The target is the mannose/fructose/N-acetylgalactosamine-specific component IIB of the phosphotransferase system from Desulfomonile tiedjei.

Target sequence: MPIVLVRVDERLIHGQVLEGWVPSTRAEELFIANDALADDLIQQEILSSAVPFSVKVVIDSVDRIASLLMRENERDVRRMILVDNPLDALRLKKLGVNFDRLNLGNLTANSAVASLSRSVILGNDSLRALLNIVEEGVRVHIQSVPFEKSVDFCEVCDCLPEER

Starting minibinder sequence: SFEEFAEEKLEELEELAEESGNPDSEKLVDMFREEAEDSKKYYDDEEAIEMSKDFGERIYQAIKRRLKSQ

Computed backbone of the complex, before any changes:
Amino acid sequence: MPIVLVRVDERLIHGQVLEGWVPSTRAEELFIANDALADDLIQQEILSSAVPFSVKVVIDSVDRIASLLMRENERDVRRMILVDNPLDALRLKKLGVNFDRLNLGNLTANSAVASLSRSVILGNDSLRALLNIVEEGVRVHIQSVPFEKSVDFCEVCDCLPEER
Amino acid sequence: SFEEFAEEKLEELEELAEESGNPDSEKLVDMFREEAEDSKKYYDDEEAIEMSKDFGERIYQAIKRRLKSQ
């Protein structure tokens, strides 16, 4: 099962996702894993209506998205996954979703502890989640749009534990 | 310009919401307003502006349809 992108984007779906990332990855299915959105049927309807009919969109809780992906693991379908925060990406990984790369596209913070790019600003909780994601063997990279230079998270973040 | 696009669509939605009996009308209008505000960060790239207008138009049409379906 090829998961072609797992992206953290606090806006979830927007024009650059649909017209930039979806075409550049050739994603056929778009999964939005978000607990609050799973309970908001109106917002689900509006967002689903904005997705081109050529892309199948699935919006559900983190747990249910993980279950669906594990059940359909053998399908040869290019899948893209969106979460609006790094902790939910960590939840997917711990639930058994198989990905080894994470894209940080769009994330802000009320109390910033690190500013990694114009579009990626980390608070303490997000930073902690990303460090745990790295410990799970996932490579984290910062890239807002497909034609932008990709930056490795571990190369720009000085908050990794040092010896001693 | 994107700002003119967004203002026009928002005004249309606000008028429809006032005429609608839809109990979700304020939420629906707020969804478009929030989308428009988030899209402002792409003003200086013509391709990104067009992507934002395309998505905004789709959101506008979906909200408009929902406002009319009470």
């Amino acid at each position: 099962m090829p998961i072609v992108l797992v992206r953290v984007d606090e806006r979830l779906i927007h024009g650059q996702v649909l017209e930039g990332w979806v075409p550049s990855t050739r994603a056929e299915e778009l999964f939005i894993a978000n607990d609050a959105l799973a309970d908001d049927l109106i917002q689900q309807e509006i967002l689903s209506s904005a997705v081109p009919f050529s892309v199948k969109v699935v919006i559900d809780s983190v747990d249910r998205i993980a279950s669906l992906l594990m059940r359909e693991n053998e399908r040869d379908v290019r899948r893209m996954i969106l979460v609006d925060n790094p902790l939910d990406a960590l939840r997917l990984k711990k639930l058994g979703v198989n990905f080894d790369r994470l894209n940080l596209g769009n994330l802000t913070a009320n109390s910033a502890v690190a500013s990694l790019s114009r579009s990626v600003i980390l608070g303490n909780d997000s930073l902690r989640a990303l460090l745990n994601i790295v410990e799970e063997g996932v490579r984290v990279h910062i890239q807002s749009v497909p034609f932008e230079k990709s930056v490795d998270f571990c190369e720009v973040c000085d908050c990794l534990p040092e010896e001693r | 310009s994107f700002e003119e696009f967004a203002e026009e669509k928002l005004e249309e939605l606000e008028e429809l919401a006032e005429e609608s009996g839809n109990p979700d009308s304020e939420k629906l209008v707020d969804m478009f307003r929030e989308e428009a505000e988030d899209s402002k960060k792409y003003y200086d790239d013509e391709e990104a502006i067009e992507m934002s207008k395309d998505f905004g138009e789709r959101i506008y049409q979906a909200i408009k349809r929902r406002l009319k379906s009470q």

Every structure and outcome here is a computed prediction, and none has been measured in an experiment.

## Mutant 1: R65K

The binder's R65, on helix 3, only grazes target S49. How does R65K alter the way the binder recognises the target?

Predicted recognition is essentially unchanged, so the starting design remains our baseline. Lysine makes no lasting contact, but it keeps the charge, and there was probably little to lose.

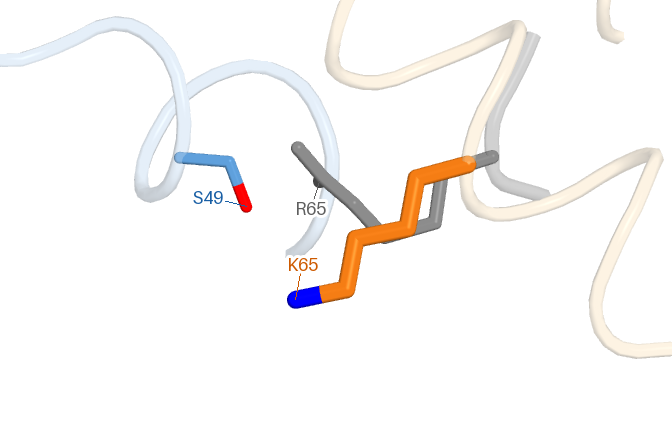
R65K beside target S49, with the old side chain in gray, the new one in orange and target residues in blue. Only one of the repeated predictions is pictured each time, with dashes for its possible hydrogen bonds; only those that persist from model to model count as bonds in the text.

## Mutant 2: M31F, R66I

On binder helix 2, M31 rests against target Q43 and I46, while R66 on helix 3 forms a salt bridge with target E45. Do M31F and R66I make a better, worse or equivalent binder?

A worse binder, by prediction, and both are dropped. F31 additionally reaches target L47, but I66 merely leans on E45. The lost charge pair may outweigh the extra packing, although the ring could also fit poorly.

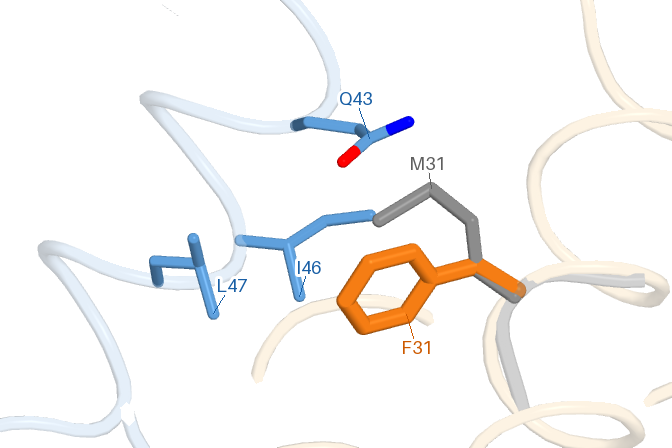
M31F with target Q43, I46 and L47.

## Mutant 3: F55W

F55, on binder helix 3, sits among target I13, H14, G15, L18 and A50. How would you describe the impact of F55W on binding?

Positive, the prediction says, and this becomes the baseline. Tryptophan keeps those neighbours and adds target L47 and V51, suggesting that the larger ring fills this mostly nonpolar pocket better. Further along, binder A62 and R65 engage target S49, and binder R66 meets target I46.

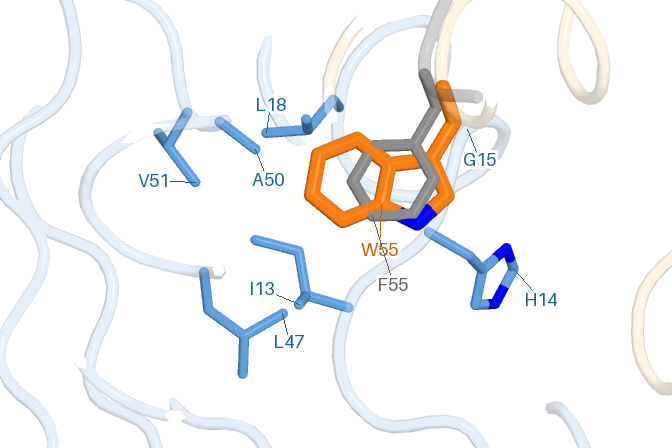
F55W among target I13, H14, G15, L18, L47, A50 and V51.

## Mutant 4: E35D, S52A

Binder E35, on helix 2, pairs with target R11, whereas S52 on helix 3 has no stable partner. If we can afford only mutants that improve binding, does E35D with S52A qualify?

It doesn't; predicted binding falls sharply, and the baseline stays. D35 keeps the salt bridge and adds hydrogen bonds to target H14 and the backbone of G15 and Q16. However, the binder shifts: its K27 leaves target D40 and I42, and its D24 approaches the like-charged target E45. Those distant changes may explain the loss, but neither substitution can be blamed alone.

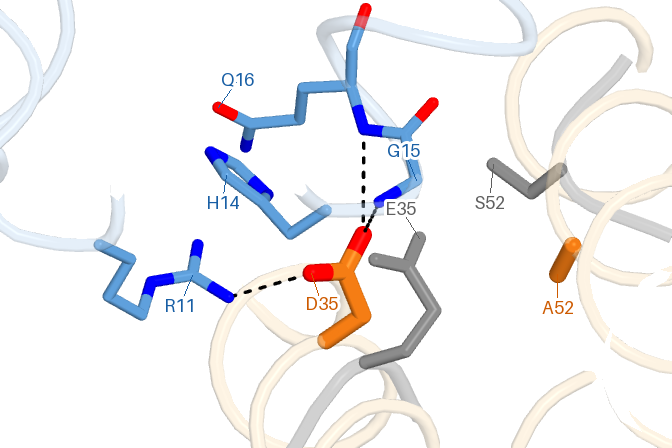
E35D and S52A with target R11, H14, G15 and Q16, the old binder laid onto the new pose.

## Mutant 5: L16I

L16, on binder helix 1, has no regular contact with the target. Does L16I give better affinity than the baseline has?

No, predicted affinity is about equal, and leucine stays. Isoleucine also lies outside the interface, which probably explains the indifference, even though binder I59 loses touch with target I46.

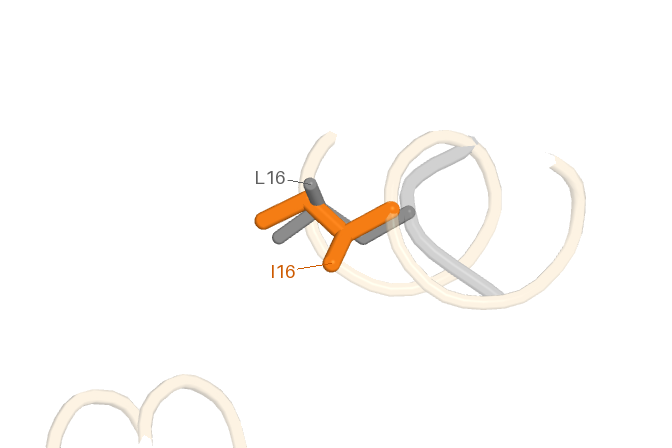
L16I, with no target residue near enough to draw.

## Mutant 6: E35D, A48T, I49E, E50R

Binder E35 bridges to target R11. On helix 3, A48 brushes target Q16, while I49 and E50 have no steady partners. What do E35D, A48T, I49E and E50R do to recognition?

Modelled recognition improves, and all four enter the baseline. D35 holds target R11, T48 skims target Q16 and V145, E49 stays free, and R50 forms a salt bridge with target E19. That new pair is a plausible contributor, though it is not tested separately. Since aspartate is tolerated at 35 here, mutant 4's loss may stem from S52A or from that particular combination.

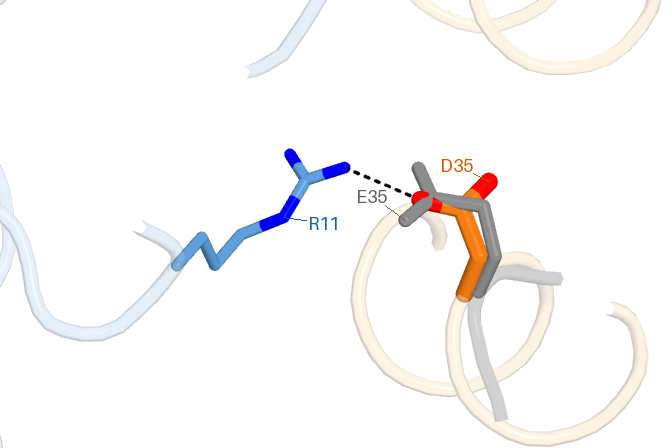
E35D beside target R11.

## Mutant 7: A62K, I63T

On binder helix 3, A62 nestles against target I46, S49 and A50, and I63 also touches I46. Evaluate A62K with I63T: better, worse or equivalent?

Far worse in the prediction, so neither is kept. K62 trades the alanine's packing for a salt bridge with target E19, and T63 loses contact. This patch probably prefers close nonpolar packing, which a long charged chain and a smaller polar one cannot supply.

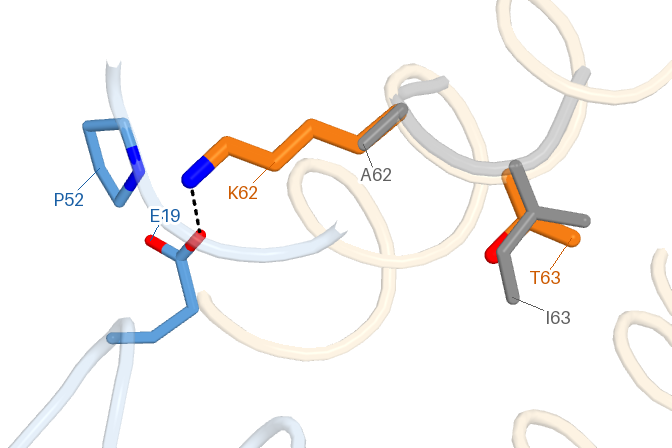
A62K and I63T with target E19 and P52, the old binder laid onto the new pose.

## Mutant 8: S39Y, M51T

Binder S39, on helix 2, hydrogen-bonds to target R11, and M51 on helix 3 lies across target G15, Q16 and E19. What impact on binding would you expect from S39Y and M51T?

Strongly negative, as computed, and the baseline stands. Y39 gives up R11 and only grazes target G15, while the shorter T51 retains just E19. Binder W55 and A62 also shed some packing. Either substitution could be responsible, since each removes an existing interaction.

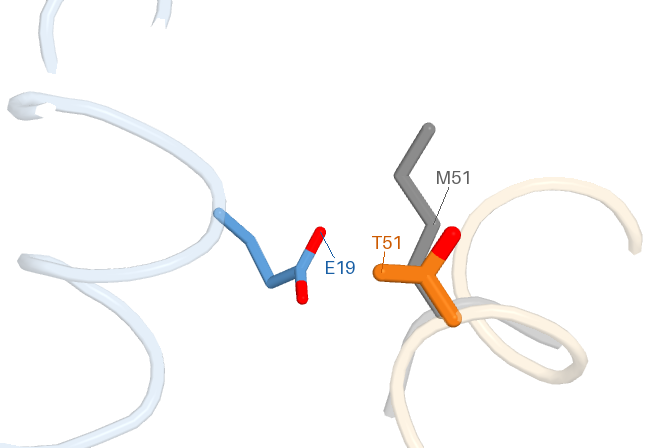
M51T beside target E19, the old binder laid onto the new pose.

## Mutant 9: L28A, D35A

Along binder helix 2, L28 touches target I46 and D35 pairs with target R11. On a budget reserved for improved binding, do L28A and D35A earn a place?

They don't; predicted binding goes down, and we keep the baseline. A28 scarcely reaches target I42 and I46, and A35 has no lasting partner. Trimming both side chains probably costs nonpolar packing and charge attraction, in unknown proportions.

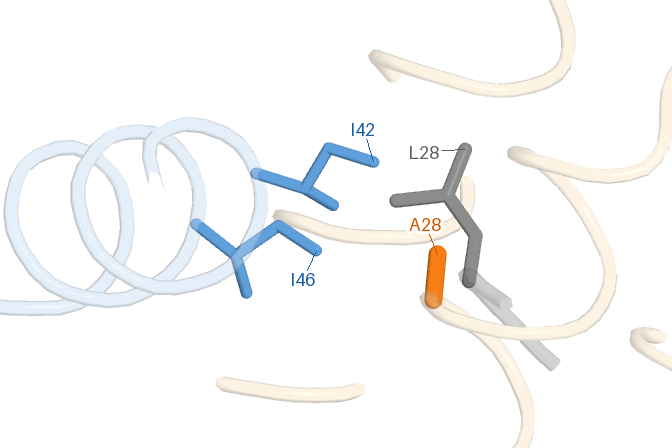
L28A with target I42 and I46.

## Mutant 10: S39D, Y42T

Binder S39 hydrogen-bonds to target R11. A turn further along helix 2, Y42 hydrogen-bonds to target E10 and lies against R11 and N106. Do S39D and Y42T give better affinity than the baseline has?

Yes, predicted affinity is better, and both are carried forward. D39 lies against target R11 and forms a salt bridge with it, while T42 hydrogen-bonds to the same arginine. Together with binder D35, they plausibly give its positive charge a well-matched, oxygen-rich surrounding. The credit belongs to the pair.

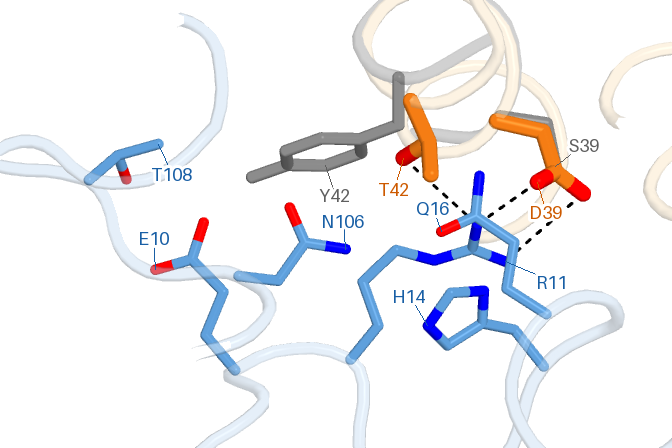
Y42T and S39D with target E10, R11, H14, Q16, N106 and T108.

## Mutant 11: K27M, D35I, M51F, D54S

On binder helix 2, K27 pairs with target D40 and touches I42, and D35 pairs with target R11. On helix 3, M51 covers target G15, Q16, E19 and F147, while D54 sits against the like-charged E19. How do K27M, D35I, M51F and D54S change recognition?

Predicted recognition worsens greatly, and none is retained. F51 keeps the methionine's neighbours and S54 hydrogen-bonds to target E19, but M27 holds only target I42, and I35 disengages. Losing the salt bridges probably costs more than relieving the repulsion returns.

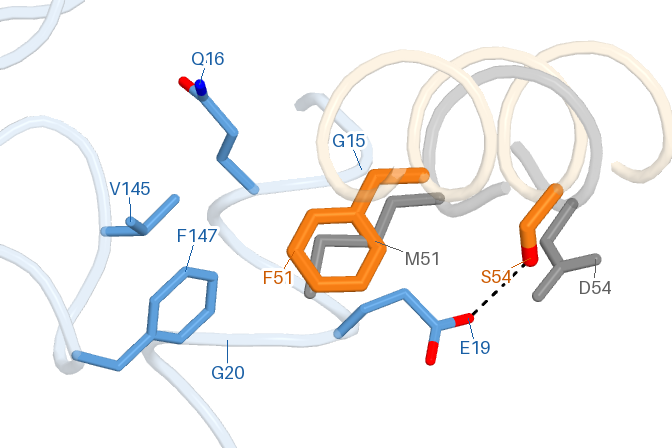
M51F and D54S with target G15, Q16, E19, G20, V145 and F147.

## Mutant 12: D39N, T42Y, M51L, W55F

Binder D39 and T42 hold target R11, M51 spans target G15, Q16, E19 and F147, and W55 occupies the pocket reaching target L47. Is the binder better, worse or equivalent with D39N, T42Y, M51L and W55F?

Much worse, by computation, leaving the baseline intact. Neutral N39 only brushes R11, and Y42 rests on target R11 and N106 without the hydrogen bond. L51 loses F147, and F55 loses L47. Undoing the tryptophan gain probably contributes, alongside the weaker attraction to the arginine.

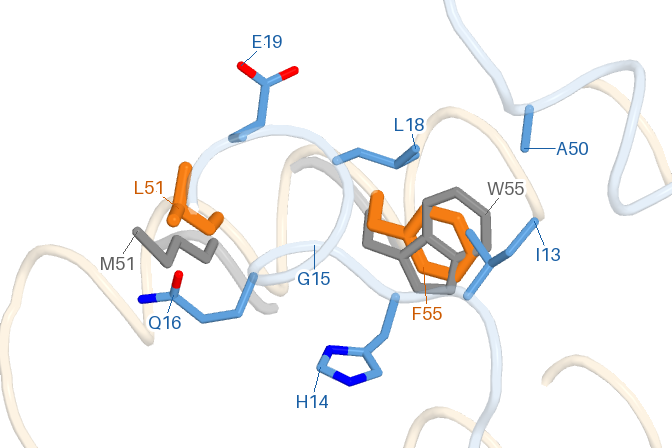
W55F and M51L with target I13, H14, G15, Q16, L18, E19 and A50.

## Mutant 13: L28F, D35E

Binder L28 leans on target I46, and binder D35 bridges to target R11. How would you judge the impact of L28F and D35E on binding?

Very negative, according to the prediction, so both are set aside. F28 touches target I42 and I46, and E35 keeps the salt bridge. Binder D39 and A62 lose packing against target R11 and I46 respectively. The larger side chains may crowd their neighbours, but the contacts do not fully explain so large a drop.

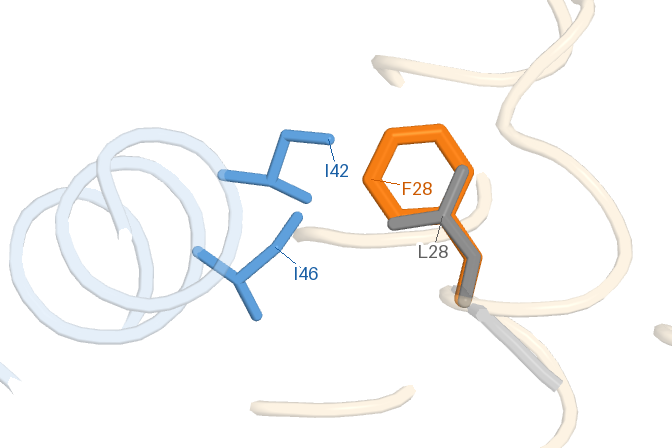
L28F with target I42 and I46.

## Mutant 14: K27E, I59L, I63L, R66D

Binder K27 and R66 pair with target D40 and E45 respectively, while I59 and I63 on binder helix 3 touch target A50 and I46. If only improved binding merits the expense, do K27E, I59L, I63L and R66D qualify?

They don't; computed binding drops steeply, and the baseline holds. E27 and D66 now face those same target acids with negative charges of their own. L63 keeps target I46, while L59 only skims I46 and A50. Turning attraction into repulsion is the likeliest cause, though the leucines may contribute.

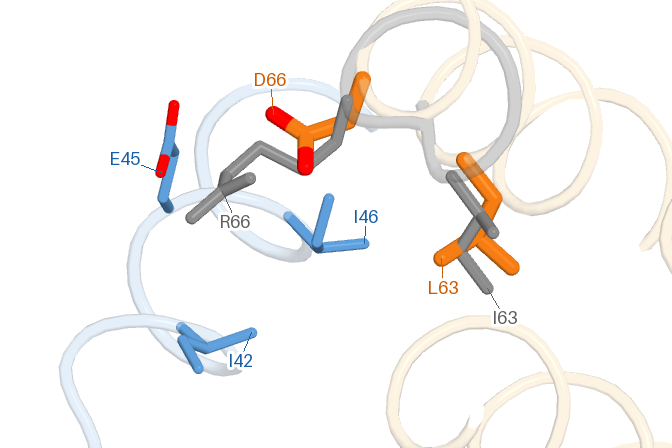
R66D and I63L with target I42, E45 and I46.

## Mutant 15: T42L, D54T, W55F, R65K

Binder T42 and R65 hydrogen-bond to target R11 and S49 respectively, D54 adjoins target E19, and W55 fills its pocket. Do T42L, D54T, W55F and R65K raise affinity above the baseline's?

No, expected affinity is poorer, and none is adopted. T54 still touches E19, now without the like charge, but L42 makes only glancing contacts, K65 lets go of S49, and F55 misses target L47 and A50. The smaller ring and lost hydrogen bonds probably outweigh any relief.

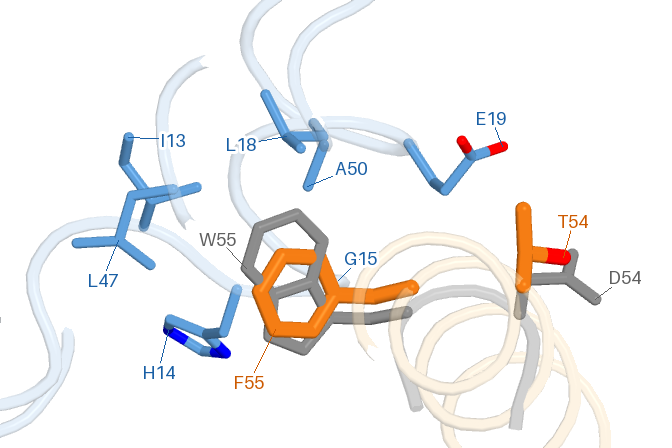
W55F and D54T with target I13, H14, G15, L18, E19, L47 and A50.

## Mutant 16: K27P, T42Q, R58E, R66N

Binder K27 and R66 bridge to target D40 and E45, and T42 bonds to target R11. On binder helix 3, R58 hydrogen-bonds to the backbone of target A50 and lies against A50 and P52. How is recognition altered by K27P, T42Q, R58E and R66N?

Modelled recognition is far worse, and the baseline is unchanged. Q42 hydrogen-bonds to target R11 and N106, but P27 loses contact, and E58 and N66 keep only packing against target A50 and I46 respectively. The missing salt bridges probably matter, and proline may also disturb helix 2.

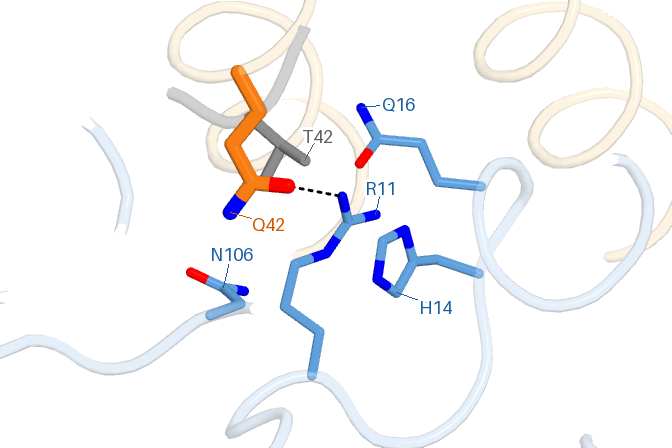
T42Q with target R11, H14, Q16 and N106.

## What this target wants

The best design is mutant 10, which carries E35D, S39D, Y42T, A48T, I49E, E50R and F55W. It is predicted to bind far better than the start, with a confidently modelled interface.

Final sequence: SFEEFAEEKLEELEELAEESGNPDSEKLVDMFREDAEDDKKTYDDEETERMSKDWGERIYQAIKRRLKSQ

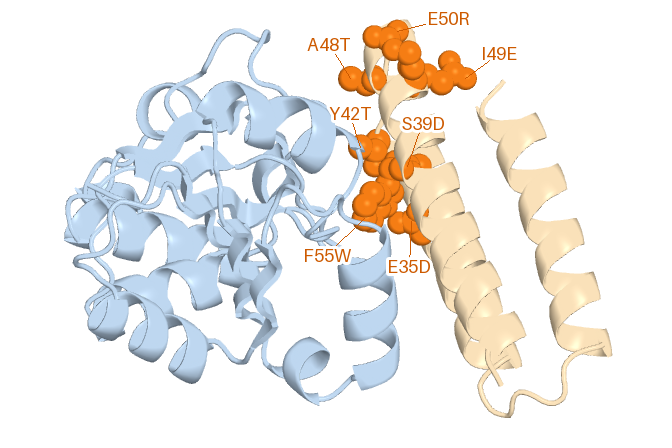
The whole final complex, with the target in pale blue, the binder in pale orange and side chains that differ from the start as orange spheres.

The predictions favor tryptophan at binder position 55, in the pocket lined by target I13, H14, G15, L18, L47 and A50. This is the only gain traced to a single substitution. Around target R11, they favor short acids at binder 35 and 39, with a small hydrogen-bonding threonine at 42.

Along the target helix bearing I46 and A50, they favor keeping the binder's nonpolar L28, M31, I59, A62 and I63, flanked by positive charges at 27 and 66 that meet target D40 and E45. Binder arginines at 58 and 65 add hydrogen bonds, and a flexible methionine at 51 covers the surface around target Q16. Binder R50 is less certain, since its bridge to target E19 does not persist in the final model.

The predictions, here drawn from combined substitutions, argue against removing or reversing the flanking charges, putting nonpolar residues at 35, resizing 28, or making 62 and 63 polar. They also discourage trading established packing for a new polar contact, since an added hydrogen bond or salt bridge can accompany a much poorer design overall.